# Designing an antibody Fv against a Pandoraea DUF4440 protein

The target is a DUF4440 domain-containing protein from Pandoraea: MAGKHIDAVRQLESARFEAMIEGDVDELEKLLADDLFYVHSNGKRETKREFLDAISSGRRRYLDIDVDPKAQELRQFGDTVVVTGKLKVELETATGSLASQMTYTAVHKLLAEAWLVISWQATRMASAD

The starting heavy and light chains, each numbered sequentially: VH: QVQLQESGPGLVKPSETLSLTCTVSGFSDSGYYWHWVRQAPGKGLEWLGVITDSGSTYYNTPFTSRLTISVDTSKNQFSLKLSSVTAADTAVYYCARSRRRYIDHWGQGTLVTVSS VL: EIVLTQSPDFQSVTPKEKVTITCRASQSLWRRLHWYQQKPDQSPKLLIKHRSSLVSGIPSRFSGSGSGTDFTLTINSLEAEDAATYYCQQVHGNLWTFGQGTKLEIK

Predicted complex (target, then binder):
């Protein structure tokens, strides 16, 4: 039973990252809780509405999101799954792109029979020398 | 389900303007980009350009001076005009729809021959 | 501009064989590489998006892998209907490019 929820959340996290890259705000709407607390790696905090508006408007465009599968851990606590991991993200800029690596924590909660993201926190990793 | 259909003349004289229209069933002006891609006989795919859902256009470098892509949302159509054609422009022309990074639907293609 | 170079240009193949096609990018693409199939006299069709994500309705004998600059499309027990030309594609800075194509023919 717990393994089925862990697998479901892993799949939903992959779907969320793909939807972010594709700019698919209709799909993102289904995956994010209405009271979402989203903290970017620079400390900027967004609500669900602000996060979706940045993507739909084109102000934030994800070129790629590449999760390190060896660093990803999923732990279930009742109706909550905590995902910790490491990923690389590439964002479009005026001059091309900006790539960075970060660690993250994502909290998924089972709400009305759907797993939704209620919190995201990322920390930018220092560049390797 | 989206469907794309190219239309326009199959024969164009050298130095004239090639003009094609893509009619789209299931048109959406949000979240999708609209492309022209061509394929000369026996050759590979060559991307020509795109018009985005915000109306911005981007053209492959060799075509920047000759290519115009436009959209008419009231008719669910987007168009290609390629000026000053030569025999090297003989190809099958495809219209296509993309998400931001890959083409998910293609038209059937229409052969355009440039000949005197 | 990112150049995509496919290898081989052409390959004669036998049904049930494992077939591998490569695509090399002039710059790192991470997962930003997509694969298309074009059967004779047909329009191209999307096979694989984002390096390895198989499009719904595409047979599981197709797979994609790779990272950075080197990408592979694999057909894991070729069928006769797989005789086609295969293209890789990327976009960077709003410029879309295709590889030159790899043609598979049945022996």
């Amino acid at each position: 039973m717990a393994g089925k929820h862990i697998d479901a959340v892993r799949q939903l996290e992959s779907a969320r990252f793909e939807a972010m890259i594709e700019g698919d705000v209709d799909e993102l709407e289904k995956l994010l809780a209405d009271d979402l607390f989203y903290v970017h790696s620079n400390g900027k905090r967004e609500t669900k509405r602000e996060f979706l508006d940045a993507i739909s408007s084109g102000r934030r465009r994800y070129l790629d999101i590449d999760v390190d599968p060896k660093a990803q851990e999923l732990r279930q606590f009742g109706d909550t799954v905590v995902v910790t991991g490491k990923l690389k993200v590439e964002l479009e800029t005026a001059t091309g792109s900006l790539a960075s690596q970060m660690t993250y924590t994502a909290v998924h909660k089972l709400l009305a029979e759907a797993w939704l993201v209620i919190s995201w926190q990322a920390t930018r990793m220092a560049s390797a020398d | 389900q989206v469907q794309l259909q190219e239309s326009g003349p199959g024969l164009v004289k050298p130095s004239e303007t090639l003009s094609l229209t893509c009619t789209v069933s299931g048109f959406s002006d949000s979240g999708y980009y609209w492309h022209w891609v061509r394929q000369a006989p026996g050759k590979g795919l060559e991307w020509l350009g795109v018009i985005t859902d915000s109306g911005s256009t981007y053209y492959n470098t060799p075509f920047t001076s000759r290519l115009t892509i436009s959209v008419d949302t009231s008719k669910n159509q987007f168009s290609l005009k390629l000026s000053s054609v030569t025999a090297a422009d003989t190809a099958v022309y495809y219209c296509a729809r993309s998400r931001r990074r890959y083409i998910d639907h293609w038209g059937q293609g229409t052969l355009v021959t440039v000949s005197s | 501009e990112i150049v995509l170079t496919q290898s081989p240009d052409f390959q004669s193949v036998t049904p049930k064989e494992k077939v591998t096609i490569t695509c090399r990018a002039s710059q790192s693409l991470w997962r930003r590489l997509h694969w298309y199939q074009q059967k004779p006299d047909q329009s191209p069709k999307l096979l694989i998006k984002h390096r390895s994500s198989l499009v719904s309705g595409i047979p599981s004998r197709f797979s994609g892998s790779g990272s950075g600059t080197d990408f592979t499309l694999t057909i894991n027990s070729l069928e006769a209907e797989d005789a086609a030309t295969y293209y890789c594609q990327q976009v960077h800075g709003n410029l879309w490019t295709f590889g030159q194509g790899t043609k598979l023919e049945i022996k």

All structures and binding outcomes here are predictions, with no experimental measurements behind them.

## CDR-L1, CDR-H3 and neighbouring loops

Step 1 combines heavy Tyr33Ala, light Arg31Tyr and light Arg51His. In the starting design, our first baseline, heavy Tyr33 hydrogen-bonds to target Arg61, light Arg31 forms salt bridges with target Glu18 and Asp64, and light Arg51 grazes target Asp66. How does this combination look for binding?

Result: Poor; predicted binding deteriorates sharply, and the baseline stays. No reliable pose emerges, and the loss cannot be assigned to any one replacement.

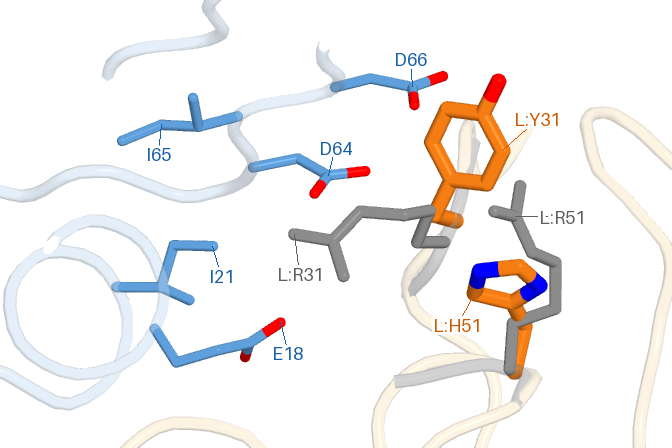
Light Arg31Tyr and Arg51His are overlaid on the baseline pose near target Glu18, Asp64 and Asp66, with old side chains gray, new ones orange and target residues blue. The close-ups each come from a single predicted structure, whose polar contacts are dashed; the text counts only contacts that most of the models share.

Step 2 makes heavy Asp53Ser, heavy Arg101Gln and light Trp96Phe. Heavy Arg101 rests against target Leu63, while the other two have no lasting target contact. Judge this variant: does binding drop?

Result: No, predicted binding climbs steeply, and this becomes the baseline. Heavy Gln101 lies against target Ile21 and Glu22, hydrogen-bonds to the backbone of target Leu63, and bonds to Glu22 through its own backbone. The other new residues stay out of contact. A neutral amide may fit here better than arginine, though the step does not isolate that replacement.

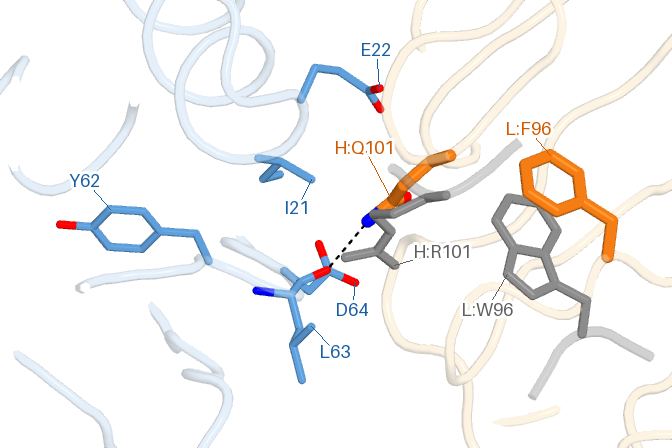
Heavy Arg101Gln and light Trp96Phe are shown with target Ile21, Glu22 and Leu63.

Step 3 is light Arg31Thr. The arginine pairs with target Glu18, bonds to the backbone of target Ile65, and contacts target Asp64 and Asp66. Gain, loss or no change?

Result: A predicted gain, carried into the baseline. Threonine gives up the Glu18 and Ile65 links but keeps the packing and adds a side-chain hydrogen bond to Asp64, which also gains a salt bridge from light Arg32. Close contact around this aspartate seems to outweigh arginine's reach.

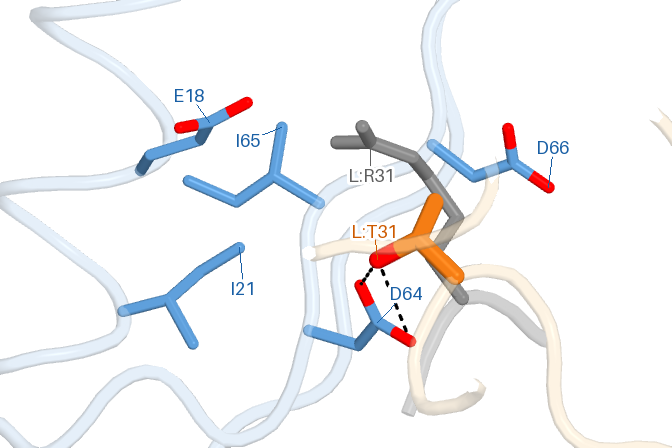
Light Arg31Thr is shown with target Glu18, Asp64, Ile65 and Asp66.

Step 4 is heavy Arg99Leu. The arginine lies against target Glu22 and Asp24 and forms a salt bridge with the latter. Does leucine raise, lower or preserve binding?

Result: It lowers predicted binding greatly, so arginine stays. Leucine retains only the Glu22 contact. The likely cost is the positive charge that complements this acidic patch.

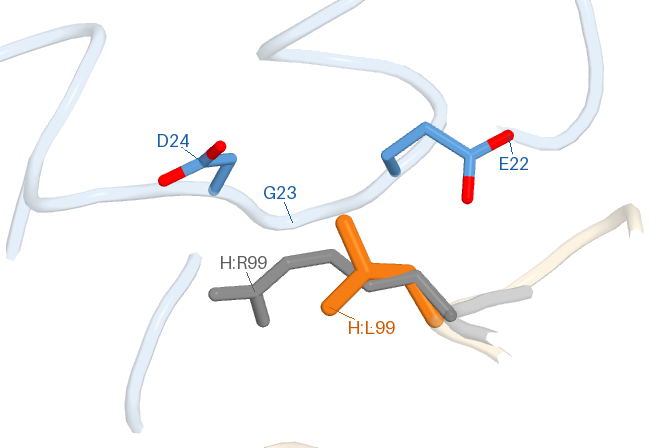
Heavy Arg99Leu is shown with target Glu22, Gly23 and Asp24.

Step 5 is light Trp30Ser. The tryptophan spreads across target Asp64, Asp66, Lys88, Val89, Glu90 and Ala99. Is binding preserved, improved or reduced?

Result: Reduced in the prediction, and tryptophan stays. Serine makes only a hydrogen bond to Asp64, while light Arg32 loses its packing and salt bridge there. Lost ring contact is a tempting explanation, but one replacement cannot establish it.

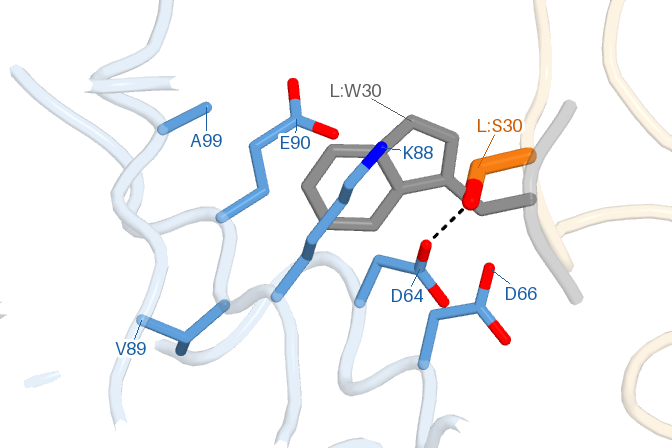
Light Trp30Ser is shown with target Asp64, Asp66, Lys88 and Glu90.

## CDR-L2 and CDR-H3 along the target helix

Step 6 is light Ser53Phe. The serine hydrogen-bonds to target Glu18. How does phenylalanine look for binding?

Result: Poor; modelled binding deteriorates sharply, and serine stays. The ring settles against target Ser14, and the original hydrogen bond disappears. Heavy Tyr102 and light Lys49 gain contacts with Glu18, yet these do not compensate. A small hydroxyl probably suits the neighbouring carboxylate better than a bulky nonpolar ring.

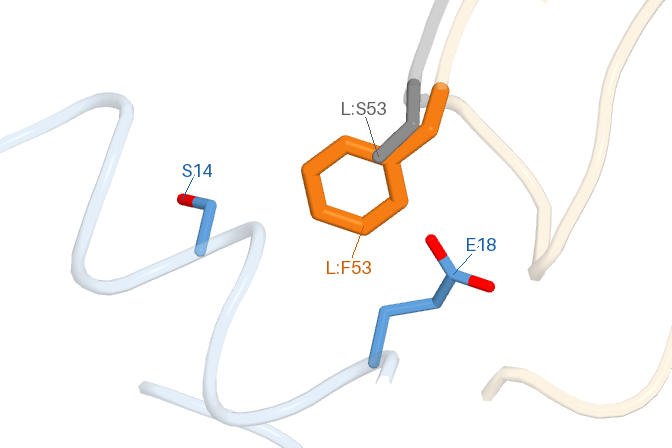
Light Ser53Phe is shown with target Ser14 and Glu18.

Step 7 combines heavy Arg100Leu, heavy Tyr102Asp and light Arg51Leu. Heavy Arg100 touches target Glu22 and Arg61, heavy Tyr102 leans on Glu22, and light Arg51 forms a salt bridge with target Asp66. Judge the combination: does binding drop?

Result: Yes, predicted binding drops steeply, leaving the baseline unchanged. There is no dependable structure to inspect. Removing two positive charges and adding a negative one plausibly works against this acidic surface, but the individual effects are unresolved.

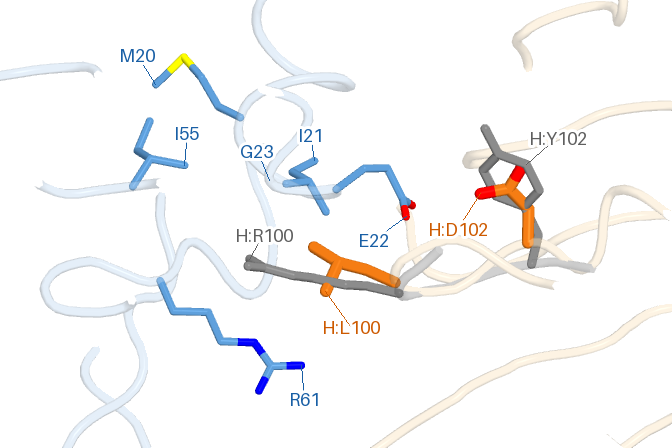
Heavy Arg100Leu and Tyr102Asp are overlaid on the baseline pose near target Glu22, Ile55 and Arg61.

Step 8 is heavy Tyr102Thr. The tyrosine simply rests against target Glu22. Gain, loss or no change?

Result: A computed gain, and threonine joins the baseline. It keeps the packing and hydrogen-bonds to Glu22 through both backbone and side chain. Heavy Arg99 adds a salt bridge with target Asp26, while heavy Arg100 reaches target Gly23 and the backbone of target Ile55. The smaller residue may let the whole loop sit better.

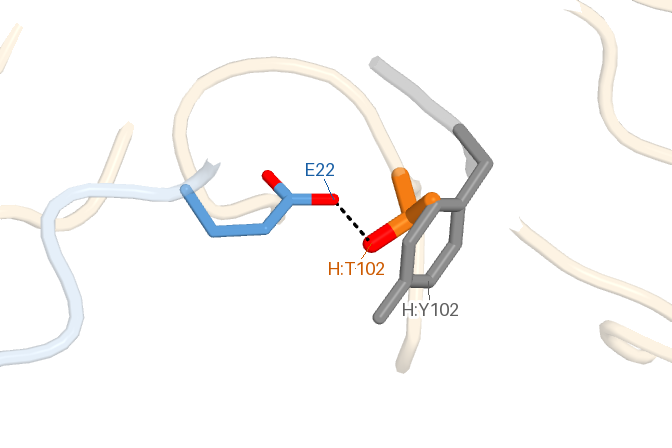
Heavy Tyr102Thr is shown with target Glu22.

## Around target Glu22 and Asp64

Step 9 makes heavy Arg100Val, light Trp30Gly and light Arg32Asn. Heavy Arg100 contacts target Glu22, Gly23, Ile55 and Arg61. Light Trp30 covers the target strands around Asp64 and Glu90, and light Arg32 forms salt bridges with both acids. Do these replacements raise, lower or preserve binding?

Result: They lower predicted binding greatly, and none is kept. Valine holds only Glu22, glycine just brushes Asp64, and asparagine trades the salt bridges for a bond to the backbone of target Leu63. Light Arg51 also loses its pairing with target Asp66. Weaker charge complementarity may contribute, though no replacement is isolated.

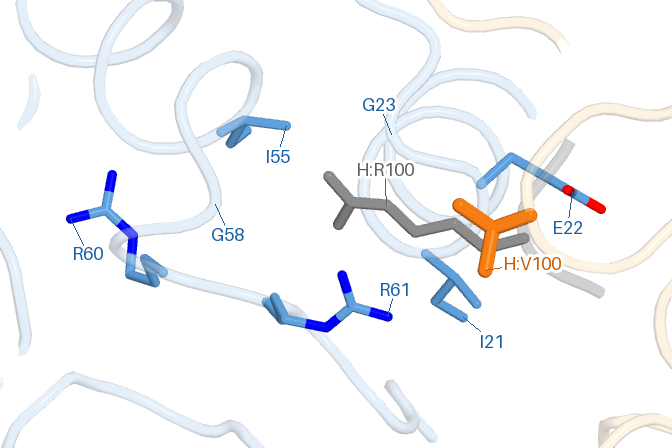
Heavy Arg100Val is shown with target Glu22, Gly23, Ile55 and Arg61.

Step 10 is heavy Thr102Val. Threonine sits against target Glu22 and bonds to it through both hydroxyl and backbone. Is binding preserved, improved or reduced?

Result: Roughly preserved in the prediction, and the baseline keeps threonine. Valine, similar in shape but lacking the hydroxyl, retains the packing and backbone bond. This suggests that the gain in step 8 owes more to compact shape than to the side-chain hydrogen bond.

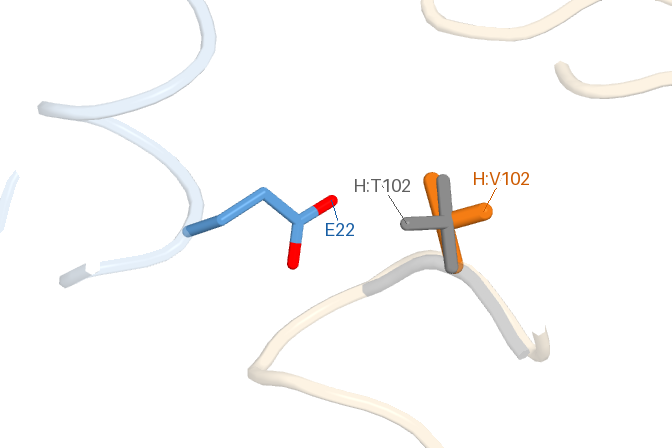
Heavy Thr102Val is shown with target Glu22.

Step 11 is light Thr31Ser. This threonine hydrogen-bonds to target Asp64 and nestles against both it and target Asp66. How does serine look for binding?

Result: Poor; predicted binding deteriorates, so threonine stays. Serine keeps the hydrogen bonds but loses the packing. Threonine's extra methyl group probably provides a fit that the hydroxyl alone cannot.

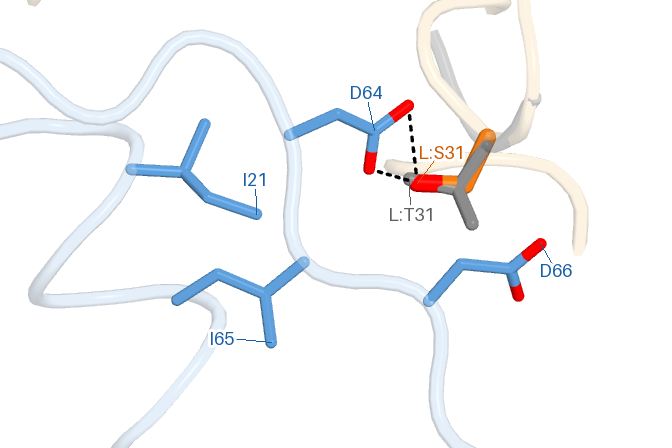
Light Thr31Ser is shown with target Asp64, Ile65 and Asp66.

Step 12 is heavy Arg100Gln. The arginine contacts target Glu22 and Gly23 and bonds to the backbone of target Ile55, while lying against the similarly charged target Arg61. Judge the variant: does binding drop?

Result: Yes, computed binding drops steeply, and arginine stays. No trustworthy pose is available to show why. Arginine's reach and its charge near an acidic surface may be worth more than any repulsion from Arg61 costs.

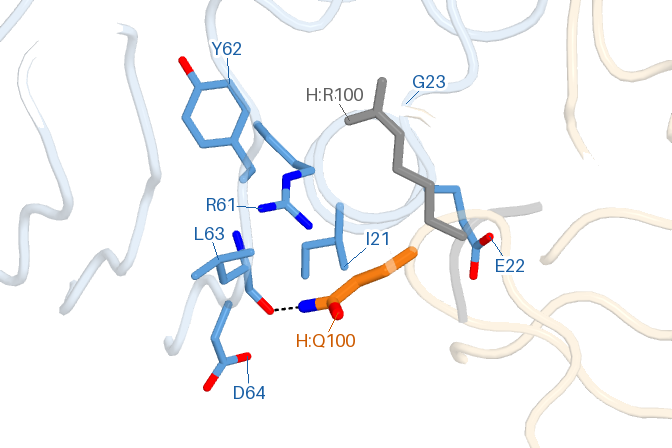
Heavy Arg100Gln is shown with target Glu22, Gly23 and Arg61.

## The target's Asp24 loop and its strands

Step 13 combines heavy Arg99Leu, heavy Thr102Ala and light Trp30Gly. Heavy Arg99 pairs with target Asp24 and Asp26, heavy Thr102 bonds to target Glu22, and light Trp30 lies across the target strands. Gain, loss or no change?

Result: A predicted loss, and the baseline stands. Leucine keeps the packing without the salt bridges, alanine keeps only the backbone bond, and glycine makes little contact. The missing charge echoes step 4, but the contacts do not show clearly why this loss is milder or which replacement causes it.

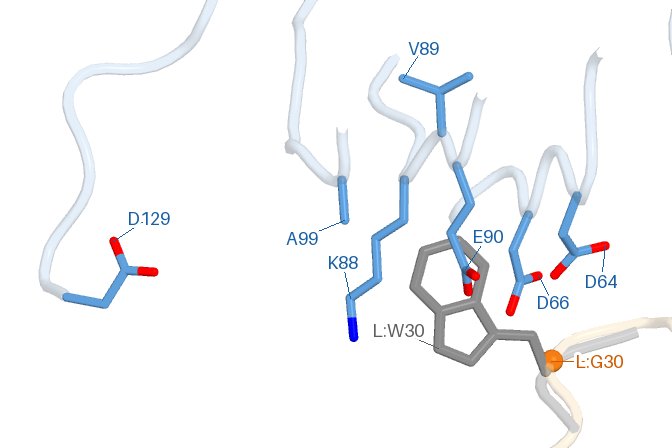
Light Trp30Gly is shown with target Asp64, Asp66, Lys88 and Glu90.

Step 14 is heavy Arg99Tyr. Besides its salt bridges with target Asp24 and Asp26, the arginine touches target Glu22. Does tyrosine raise, lower or preserve binding?

Result: It lowers predicted binding greatly and is not kept. The variant cannot be placed reliably on the target. Since both leucine and tyrosine fare badly here, bulk seems a poor substitute for positive charge.

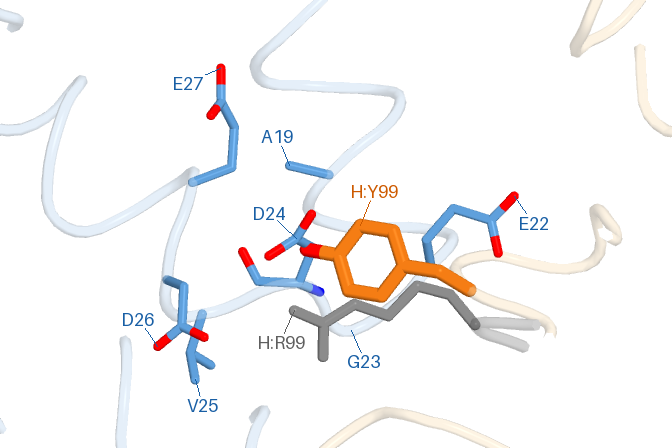
Heavy Arg99Tyr is overlaid on the baseline pose near target Glu22, Asp24 and Asp26.

Step 15 is light Trp30Gly alone. The ring contacts target Asp64, Asp66, Lys88, Val89, Glu90 and Ala99. Is binding preserved, improved or reduced?

Result: Roughly preserved in the prediction, and the baseline keeps tryptophan. Glycine merely skims Asp64, and light Arg32 loses its backbone bond and salt bridge to that residue. The broad ring contact therefore appears dispensable here. The contacts do not explain why glycine is tolerated when serine, on an earlier baseline, is not.

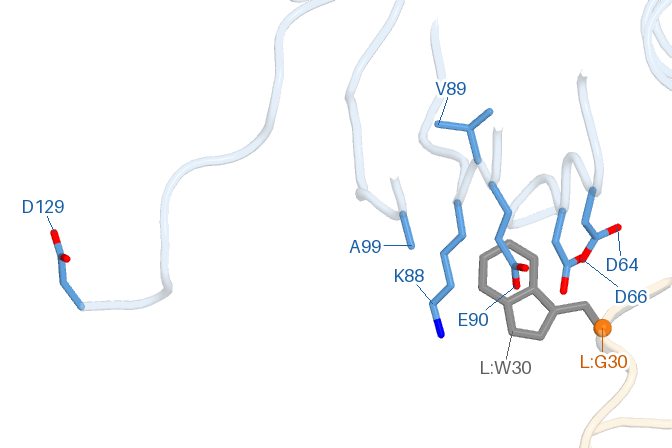
Light Trp30Gly is shown with target Asp64, Lys88, Val89, Glu90 and Ala99.

Step 16 makes heavy Tyr33Asp, heavy Gln101Arg and light Thr31Gly. Heavy Tyr33 grazes target Arg61, heavy Gln101 engages target Ile21, Glu22 and Leu63, and light Thr31 sits against target Asp64 and Asp66. How does this set look for binding?

Result: Poor; predicted binding deteriorates sharply, and the baseline stays. No credible pose emerges. Losing the glutamine and threonine contacts would fit steps 2 and 11, but the added negative charge could also contribute.

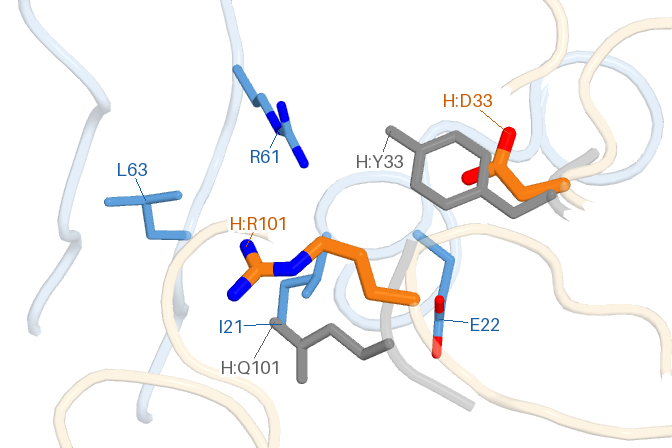
Heavy Gln101Arg and Tyr33Asp are overlaid on the baseline pose near target Ile21, Glu22, Arg61 and Leu63.

## The whole interface

The best design is the baseline from step 8, predicted to bind far better than the start. It carries heavy Asp53Ser, Arg101Gln and Tyr102Thr, with light Arg31Thr and Trp96Phe.

Its sequence is: VH: QVQLQESGPGLVKPSETLSLTCTVSGFSDSGYYWHWVRQAPGKGLEWLGVITSSGSTYYNTPFTSRLTISVDTSKNQFSLKLSSVTAADTAVYYCARSRRQTIDHWGQGTLVTVSS VL: EIVLTQSPDFQSVTPKEKVTITCRASQSLWTRLHWYQQKPDQSPKLLIKHRSSLVSGIPSRFSGSGSGTDFTLTINSLEAEDAATYYCQQVHGNLFTFGQGTKLEIK

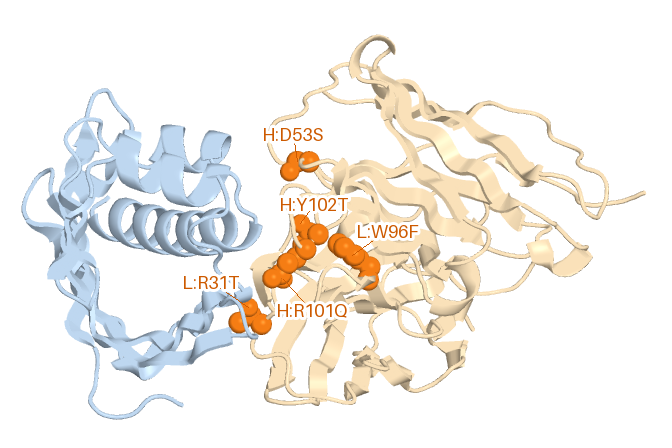
The final complex has the target in pale blue and the binder in pale orange, with side chains that differ from the start as orange spheres.

The predictions favor a CDR-H3 that gathers around target Glu22, largely through backbone hydrogen bonds and packing. They favor arginine at heavy 99, facing target Asp24 and Asp26, and at heavy 100, despite nearby target Arg61. Heavy 102 does best with a compact, branched threonine or valine. Glutamine at heavy 101 links the target's helix and strand, although its support comes only from combined replacements.

On the light chain, the predictions favor threonine at 31, for hydrogen bonding and packing at target Asp64, and serine at 53, beside target Glu18. Light Arg32 and Arg51 supply further salt bridges, though neither is tested alone. Light 30 accepts tryptophan or glycine but fares worse with serine, so a broad contact need not be an essential one.

The changes to avoid, on these predictions, are neutralizing heavy Arg99 or Arg100, trimming light Thr31, and placing a bulky aromatic ring at light 53 or heavy 102. This target appears to want positive charge at particular positions, with small, closely fitting side chains against its Glu18, Glu22 and Asp64.